The surface in question is a patchwork of loops, short strands and a small piece of helix, where nonpolar side chains lie among acidic and basic ones. It belongs to a peptidase inhibitor I78 family-domain-containing protein from Tuberaceae, and the binder is an antibody Fv. All structures and binding changes described here are computed predictions, not laboratory measurements.

Target sequence: MSSNEERTFNRLLDEQRAQNNPASVNTASEAEWRTKLSGKKIIDGQAYSADTFSKRDLPEKHRVIPPGVVVTKDYHHDRLNVHVDEQGNTTHVTFG

Starting design: VH: QVQLVQSGAEVKKPGASVKVSCKASGYTSTDSYIHWVRQAPGQGLEWMGRIDPGDGDTKYAPRLQDRVTMTRDTSTSTVYMELSSLRSEDTAVYYCARQFFMSIDYWGQGTTVTVSS VL: DVVMTQSPLSLPVTLGQPASISCKSSQSDEDDFSILSVNWFQQRPGQSPRRLIYWVSKRDSGVPDRFSGSGSGTDFTLKISRVEAEDVGVYYCMQLLDNVLTFGQGTRLEIK

Co-folded model of the target and the binder:
């Protein structure tokens, strides 16, 4: 797929998500959460450094997923999945 | 290297209070909750509560909430557990333990508290 | 309130034989938030508890591969494929939910 076709496809997906329900806003929020959590270690306590992010500041519906764990296939449109490495550093995020 | 070092053994009379310390090292102490767990002689592990060392937020086991207080000193990376109105049934080894995600990965060495008349 | 029910409470085992310890949680988290919450600890006589298994099935550093954990839903199992003399002690399951710890009653493993 060319980069022009990819941009067109992504724009159409964004428009469809925005029209359908509040859950489509979570896809736009996914990009915001990716930016917020990129390179950050997830911690249980209060975050005092730029390298950490407190679990308490995650959305109410979330789960933190360590490496090598197969999670259930259920889908929750408002649940943030925060994938971490063995040291707790964020690797990627999804909603589902 | 993560370490949790607890204060030494205590002998108390019924009705007194005891305050046990737990000093954390080898990690940023405000990153992780510290739990307190006790074990009476020959018995299992009993959760007493936990503290966030960063802001002092606490949650206590309902059976103990009227008698237990957990505090911290962030400047020394130390948390404290105080148990008041001691009874003989409070005779136990008291442990602090570090939470890491969905687990407890490090335990203190334990502090023996003996309550005897 | 979560209750962790552990069985058996006493487990005499012949050296070299397998051992299995069951733990059942009163709270089913089919909503997916507790699947990683189950842990297993070993406590040797006179010592602090030592983590063996976390996130249901992940073996901690330095834990021999004869130890394994499994389970899902409310039912969890710790297995020792071949019991050695150094395995004597008490084994606890524990579930961590909402930053609260709930321990099983413990299983005393002894060599008979």
């Amino acid at each position: 797929m060319s980069s022009n076709e990819e941009r067109t496809f992504n724009r159409l997906l964004d428009e469809q998500r925005a029209q359908n329900n509040p859950a489509s806003v979570n896809t736009a929020s996914e990009a915001e959460w990716r930016t917020k959590l990129s390179g950050k270690k997830i911690i249980d306590g209060q975050a005092y450094s730029a390298d950490t992010f407190s679990k308490r500041d995650l959305p109410e519906k979330h789960r933190v997923i360590p490496p090598g764990v197969v999670v259930t296939k259920d889908y929750h449109h408002d649940r943030l999945n925060v994938h971490v490495d063995e040291q707790g550093n964020t690797t990627h995020v999804t909603f589902g | 290297q993560v370490q949790l070092v607890q204060s030494g053994a205590e002998v108390k009379k019924p009705g007194a209070s005891v305050k046990v310390s737990c000093k954390a090292s080898g990690y940023t102490s405000t990153d992780s909750y510290i739990h307190w767990v006790r074990q009476a002689p020959g018995q299992g592990l009993e959760w007493m509560g936990r503290i966030d060392p960063g802001d002092g937020d606490t949650k206590y086991a309902p059976r103990l909430q009227d008698r237990v207080t957990m505090t911290r000193d962030t400047s020394t990376s130390t948390v404290y557990m105080e148990l008041s109105s001691l009874r003989s049934e409070d005779t136990a080894v008291y442990y602090c333990a570090r939470q890491f995600f969905m687990s407890i990965d490090y335990w203190g060495q334990g502090t023996t508290v003996t309550v005897s008349s | 309130d979560v209750v962790m029910t552990q069985s058996p409470l006493s487990l005499p085992v012949t050296l070299g034989q397998p051992a299995s310890i069951s733990c059942k949680s009163s709270q089913s988290d089919e909503d997916d938030f507790s699947i990683l919450s189950v842990n297993w600890f070993q406590q040797r006589p006179g010592q602090s508890p030592r983590r063996l298994i976390y996130w249901v099935s992940k073996r901690d550093s330095g834990v021999p591969d004869r130890f394994s954990g499994s389970g899902s839903g409310t039912d969890f199992t710790l297995k020792i494929s071949r019991v050695e003399a150094e395995d004597v002690g008490v084994y606890y399951c524990m579930q961590l939910l909402d930053n609260v710890l709930t321990f099983g009653q413990g299983t005393r493993l002894e060599i008979k």

Binder residues carry the prefix H: for the heavy chain or L: for the light chain, while target residues have none. Numbering runs sequentially along each chain rather than following an antibody scheme. Each mutant is made from the parent, the best design so far, and compared with it.

What happens when L:Lys58→Met replaces a positive side chain in CDR-L2 with a neutral one of similar length?

Result: The mutant ranks worse, and the parent stays. Neither design can be placed reliably on the target, so no contact explains the difference.

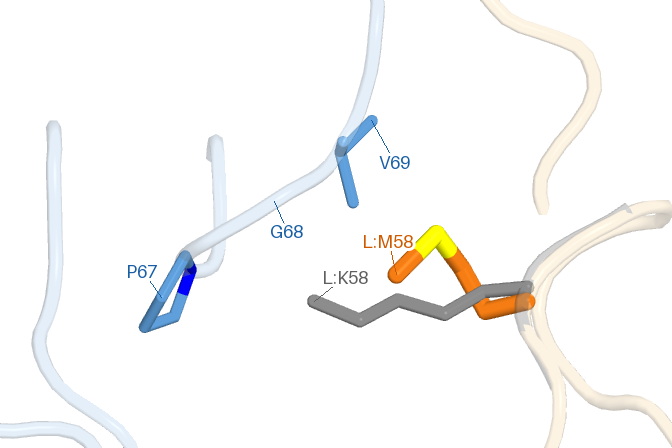
L:Lys58→Met near Pro67, Gly68 and Val69, with the old binder laid onto the new pose, the old side chain gray, the new one orange and target residues blue. Throughout, dashed lines are the polar contacts of just the one model drawn; only those that persist from model to model count as bonds in the text.

How does the design respond to H:Phe100→Ser, which trades an aromatic ring in CDR-H3 for a small polar group?

Result: Computed binding goes down. The loop loses nonpolar surface, but with both poses uncertain, it is unclear whether that surface meets the target.

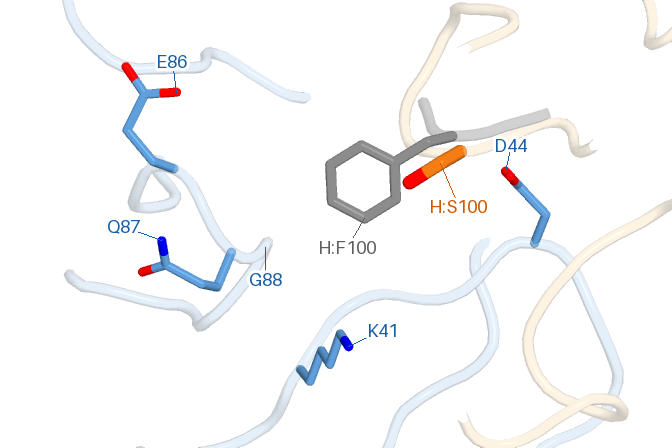
H:Phe100→Ser with target residues Lys41, Asp44, Glu86, Gln87 and Gly88.

What about adding a ring one position earlier, with H:Gln99→Tyr?

Result: This substitution is computed to be unfavorable. Exchanging an amide for a phenol at the base of CDR-H3 leaves the binding mode unresolved.

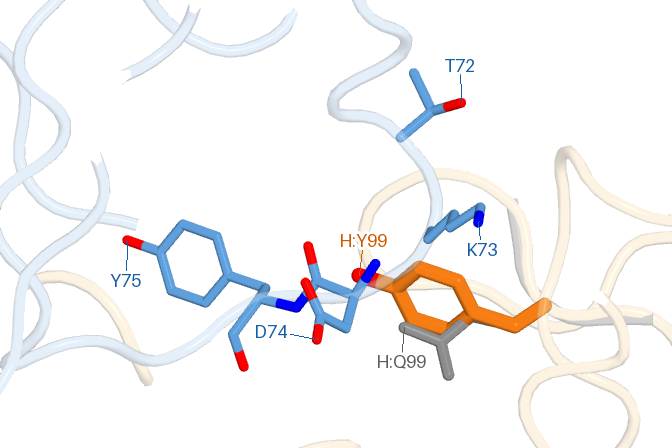
H:Gln99→Tyr near target Thr72, Lys73, Asp74 and Tyr75, with the old binder laid onto the new pose.

How does CDR-H1 take H:Asp31→Leu, a swap of a carboxylate for a branched hydrocarbon?

Result: The mutant is a poorer predicted binder. There is still no dependable pose to interpret, and the aspartate stays.

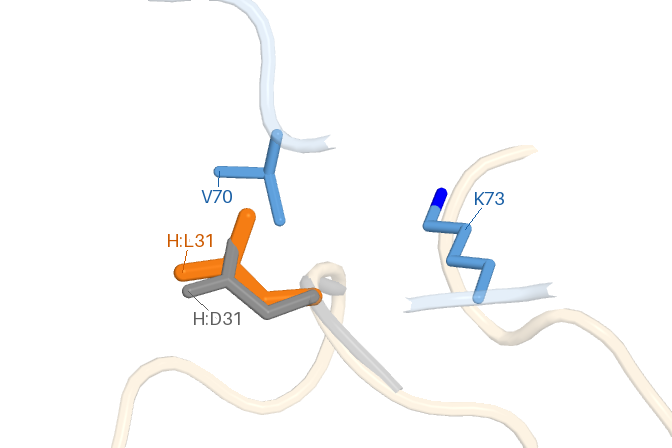
H:Asp31→Leu near target Val70 and Lys73, with the old binder overlaid on the new pose.

What comes of H:Tyr33→Phe + L:Lys58→Phe, removing a hydroxyl from CDR-H1 and a charge from CDR-L2?

Result: The pair is predicted to be tolerated, ranking about level with the parent, and is not carried forward. The pose remains uncertain, and the two substitutions could each be neutral or could offset one another.

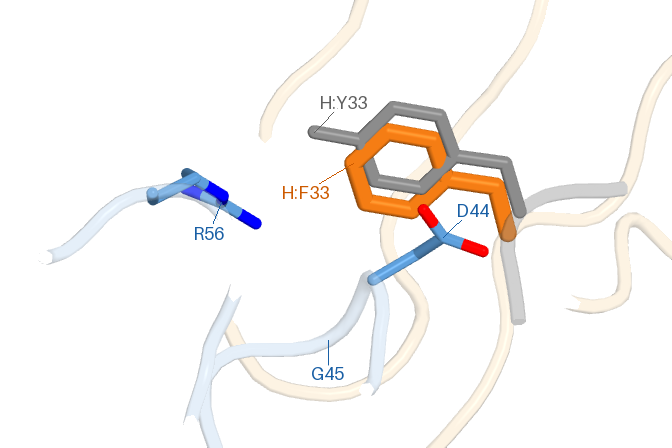
H:Tyr33→Phe with target residues Asp44, Gly45 and Arg56.

What if the CDR-L2 charge is reversed, with L:Lys58→Asp?

Result: The mutant ranks worse. Both single replacements of this lysine give up a positive charge, which may matter, although these models are too uncertain to identify a partner for it.

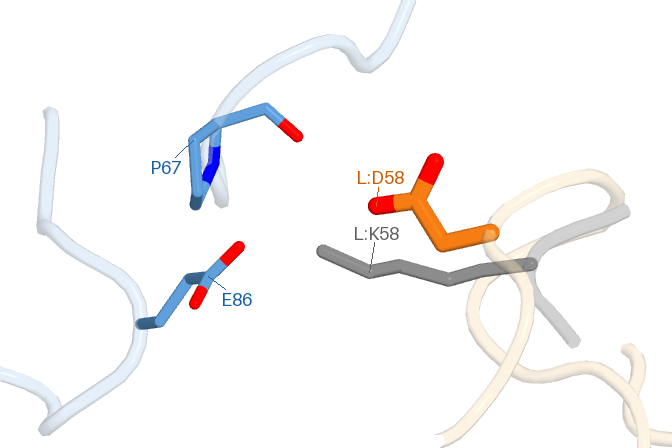
L:Lys58→Asp with target residues Pro67 and Glu86.

How does a more positive heavy chain fare, with H:Asp31→Asn + H:Phe101→Arg in CDR-H1 and CDR-H3?

Result: Computed binding goes down. An acid is neutralized and a ring gives way to a guanidinium group, but without a trustworthy pose or separate mutants, neither can take the blame.

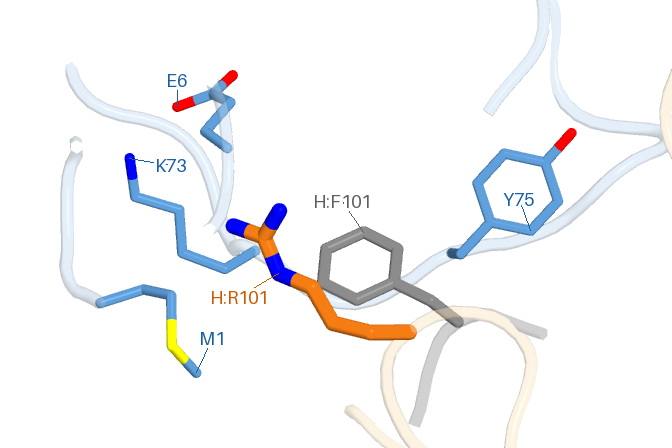
H:Phe101→Arg near target Met1, Glu6, Lys73 and Tyr75, with the old binder laid onto the new pose.

What is the effect of H:Asp52→Pro + H:Gln99→Arg, which restricts the CDR-H2 backbone and adds a positive charge to CDR-H3?

Result: The combination is predicted to be damaging. The binder again finds no well-defined position, so the cause is unknown and the starting design remains the parent.

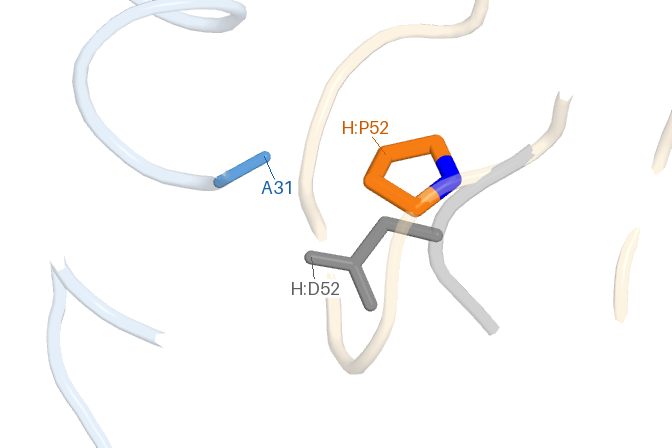
H:Asp52→Pro near target Ala31, with the old binder overlaid on the new pose.

What happens when H:Met102→Trp replaces a flexible CDR-H3 side chain with an indole?

Result: The mutant ranks far better and becomes the parent. The binder now adopts a credible pose, with H:Trp102 resting against Val64 and Pro66. A broad, rigid ring suits such a nonpolar patch, and it plausibly settles the loop in a way that the slimmer, more mobile methionine cannot.

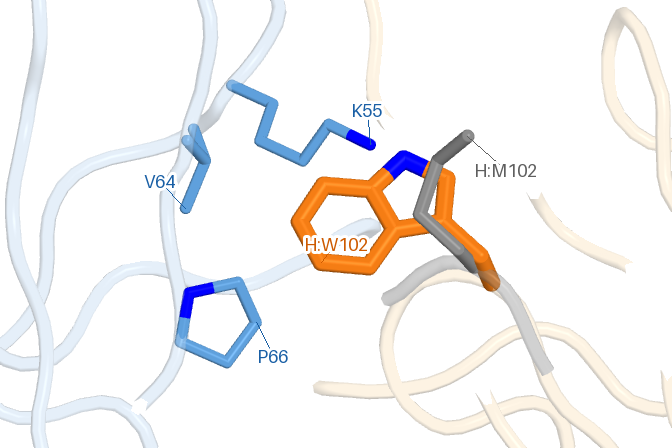
H:Met102→Trp with target residues Lys55, Val64 and Pro66.

Next door, how does a smaller nonpolar side chain do in H:Phe101→Val?

Result: Computed binding goes down sharply. In the parent, H:Phe101 nestles among Ile42, Val64, Val84 and Gly88 while its backbone hydrogen-bonds to Asp44. With valine, the pose becomes uncertain again. Valine is probably too short to span those residues, so being hydrophobic seems not to be enough.

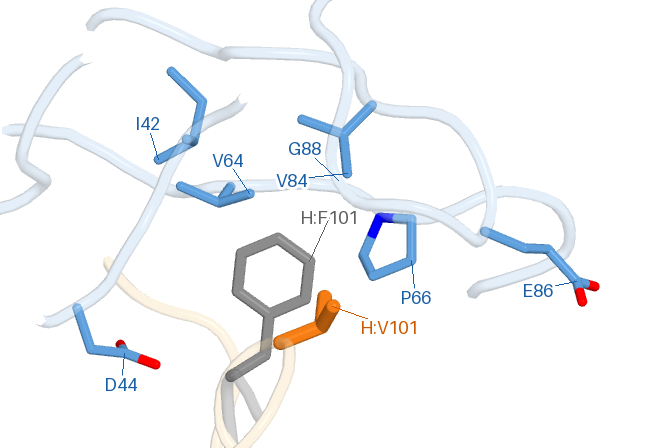
H:Phe101→Val with target residues including Ile42, Asp44, Val64, Val84 and Gly88.

What of H:Phe101→Tyr + L:Asp32→Met, adding a hydroxyl to that ring and taking an acid out of CDR-L1?

Result: The mutant is a far poorer predicted binder and has no reliable pose. In the parent, L:Asp32 lies close to the similarly charged Asp74, so removing it might be expected to ease repulsion. The tyrosine, however, would bring a polar group into largely nonpolar surroundings. That is a plausible cause, though the pair does not isolate it.

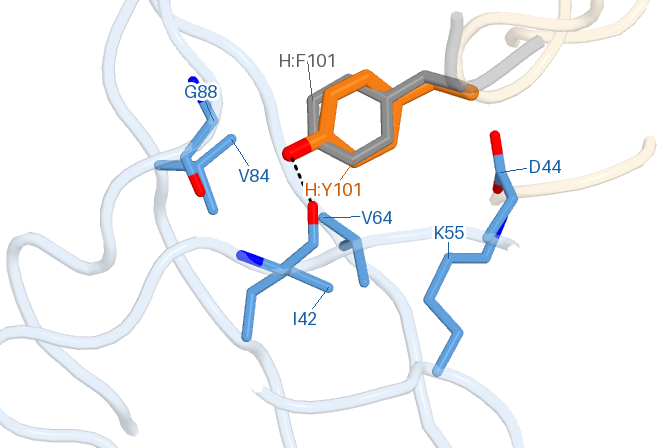
H:Phe101→Tyr with target residues Ile42, Asp44, Lys55, Val64, Val84 and Gly88.

How does H:Tyr33→Ile, from aromatic to branched aliphatic in CDR-H1, affect the design?

Result: It is predicted to be advantageous, and the mutant becomes the parent. The tyrosine's hydrogen bond to Arg56 is gone, and the isoleucine lies against Asp44 instead.

The effects spread beyond this position. H:Asp52 now meets Gly45, and L:Phe33 reaches Val64 and Ile65, while H:Thr30 and H:Gly54 let go of Tyr48 and L:Trp55 leaves Val69. The more compact side chain may allow a reseating that is worth more than the lost contacts.

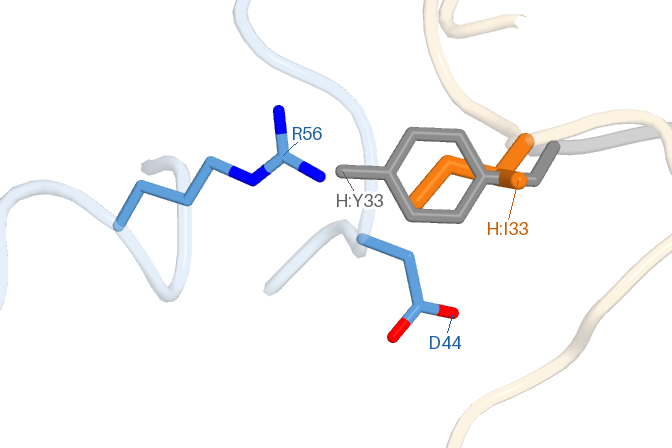
H:Tyr33→Ile with target residues Asp44 and Arg56.

What does a long, positive side chain do in CDR-H3, with H:Phe101→Lys?

Result: The mutant ranks far worse. The parent's ring touches Ile42, Lys55, Val64, Val84 and Gly88, whereas the mutant cannot be placed with confidence. Lysine has length but no flat face, and burying its charge among nonpolar residues near Lys55 is likely to be costly.

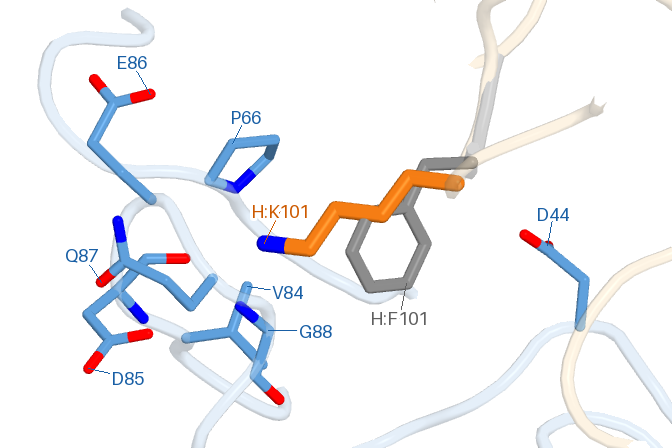
H:Phe101→Lys near target residues including Asp44, Pro66, Val84 and Glu86, with the mutant laid onto the parent's pose.

What follows from enlarging a CDR-L1 side chain, with L:Leu36→Tyr?

Result: Computed binding is essentially unchanged, and the parent keeps its leucine. Both side chains lean on Val69. The position apparently has room for a ring, but the extra bulk and hydroxyl find no new partner.

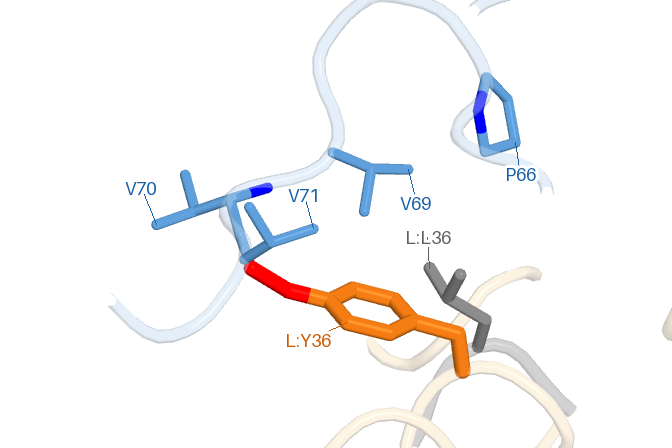
L:Leu36→Tyr with target residues Pro66, Val69, Val70 and Val71.

How does L:Ser34→Gly + L:Asn99→Asp fare, removing a side chain from CDR-L1 and adding an acid to CDR-L3?

Result: The mutant is a better predicted binder, and both substitutions pass into the parent. Neither old residue has a consistent contact with the target. Now the backbone of L:Gly34 hydrogen-bonds to Arg63 and to the backbone of Thr72, while L:Asp99 forms a salt bridge with Lys55.

Nearby, L:Ile35 settles against Arg63 as L:Phe33 leaves Arg63 and Val64. H:Phe101 gains Pro66, and H:Trp102 exchanges its packing against Val64 for a hydrogen bond to that residue's backbone. Glycine's flexibility may let the loop approach more closely, and aspartate offers a complementary charge, but their contributions cannot be separated.

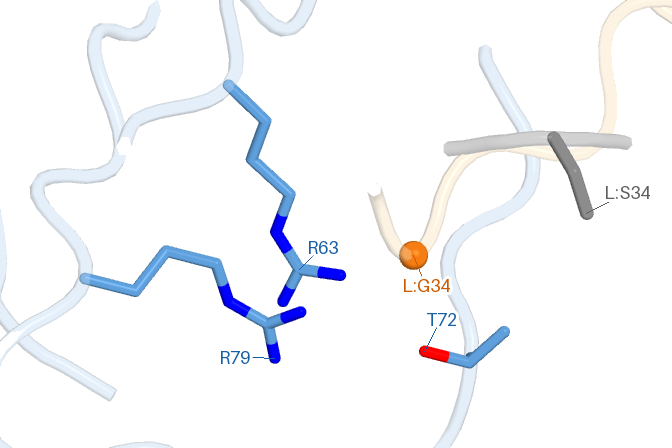
L:Ser34→Gly near target Arg63, Thr72 and Arg79, with the old binder laid onto the new pose.

What happens with H:Phe101→Leu, which puts a sizeable aliphatic side chain in place of the ring?

Result: It is computed to be strongly unfavorable. Leucine retains the backbone hydrogen bond to Asp44 and the contact with Gly88, but loses Ile42, Val64 and Pro66. H:Trp102 also parts from Val64 and Pro66, and H:Asp52 stops packing against Gln46.

New contacts from H:Phe100 to Lys41 and from H:Trp102 to Lys55 do not make up the difference, and H:Arg50 ends up near the positive Arg56. The phenyl ring appears both to fill its own site and to position the neighboring tryptophan.

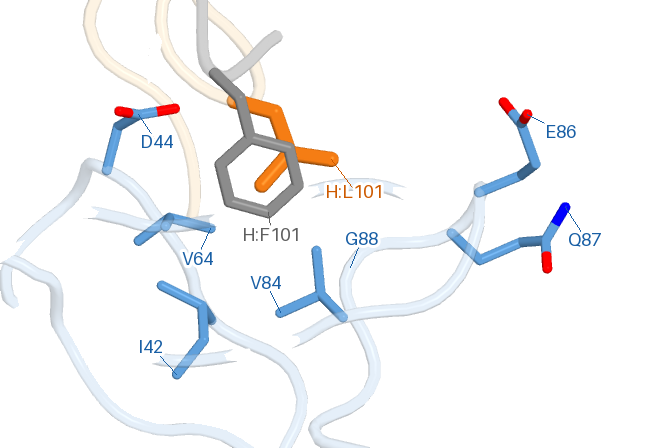
H:Phe101→Leu with target residues including Ile42, Asp44, Val64, Val84 and Gly88.

How does CDR-H2 respond to H:Asp52→Tyr, from a short acid to a large neutral ring?

Result: Computed binding goes down steeply. The aspartate fits against Gly45 and Gln46, hydrogen-bonds to the Gln46 backbone and forms a salt bridge with Arg56. Tyrosine touches Gly45 and Arg56 but makes neither polar interaction.

Packing of H:Asp55 on Gln46 and of H:Gln99 on Asp44 also disappears, and H:Trp102 reverts from hydrogen bonding to packing at Val64. This spot seems to call for a small, negative side chain.

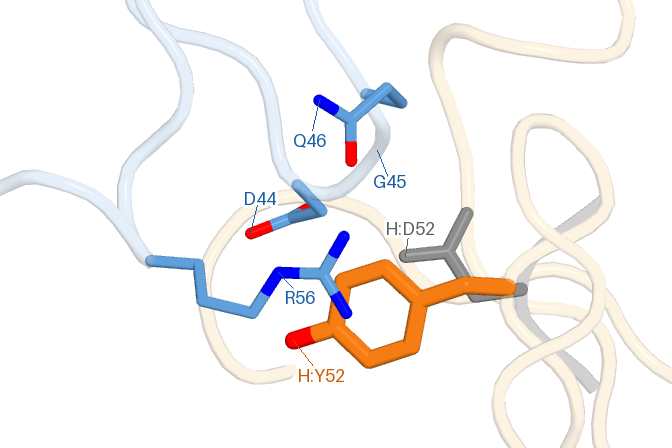
H:Asp52→Tyr with target residues Asp44, Gly45, Gln46 and Arg56.

What does moving a side-chain branch do, with H:Ile33→Leu in CDR-H1?

Result: The mutant ranks worse, so isoleucine stays. Both isomers contact Asp44, and the differences lie around them. H:Thr30 regains Tyr48, but H:Asp52 loses its packing against Gly45 and Gln46, H:Asp55 loses Gln46, and H:Arg50 approaches the like-charged Arg56. Branching next to the backbone may help seat the adjacent CDR-H2, since H:Asp52 packs against Gly45 with isoleucine here but not with leucine or tyrosine.

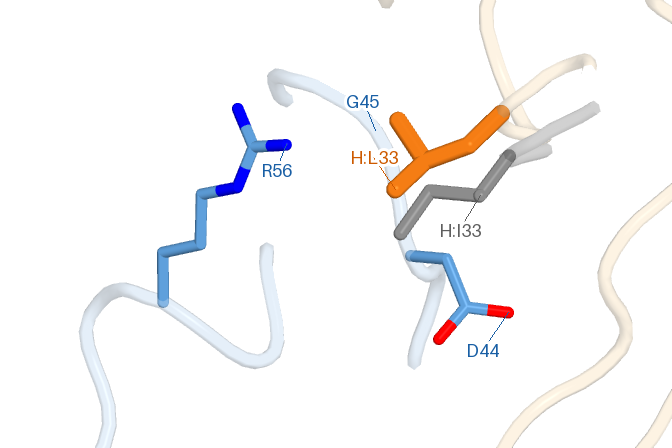
H:Ile33→Leu with target residues Asp44, Gly45 and Arg56.

The best design overall carries H:Tyr33→Ile + H:Met102→Trp + L:Ser34→Gly + L:Asn99→Asp. It ranks far better than the starting design, and its interface is predicted with moderate confidence.

Final design: VH: QVQLVQSGAEVKKPGASVKVSCKASGYTSTDSIIHWVRQAPGQGLEWMGRIDPGDGDTKYAPRLQDRVTMTRDTSTSTVYMELSSLRSEDTAVYYCARQFFWSIDYWGQGTTVTVSS VL: DVVMTQSPLSLPVTLGQPASISCKSSQSDEDDFGILSVNWFQQRPGQSPRRLIYWVSKRDSGVPDRFSGSGSGTDFTLKISRVEAEDVGVYYCMQLLDDVLTFGQGTRLEIK

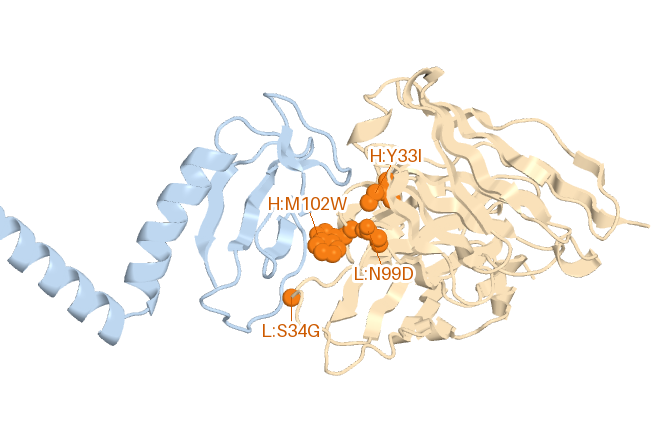
The whole final complex, with the target pale blue, the binder pale orange and the side chains that differ from the start as orange spheres.

Against this target, the predictions favor an aromatic pair in CDR-H3. Phenylalanine at H:101 covers Ile42, Val64, Pro66 and Gly88, and tryptophan at H:102 lies on Pro66 and hydrogen-bonds to the Val64 backbone. At H:33 they prefer a compact, beta-branched isoleucine beside Asp44.

Around this center, they favor complementary charges: aspartates at H:52, H:55 and H:57 for Arg56, aspartate at L:99 for Lys55, and lysine at L:58 for Glu86. Backbone hydrogen bonds link H:Asp31 to Asp44 and Gly45, L:Gly34 to Arg63 and Thr72, and L:Leu36 to Val70, while the nonpolar L:Ile35 and L:Trp55 cover Val69. The benefit of L:Gly34 and L:Asp99 is seen only as a pair, and the roles of H:Asp55, H:Asp57, L:Ile35 and L:Trp55 rest on modelled contacts alone.

The predictions allow either leucine or tyrosine at L:36. They argue against leucine at H:33 and, most strongly, against an aliphatic or charged side chain at H:101 or a bulky neutral ring in place of the acid at H:52.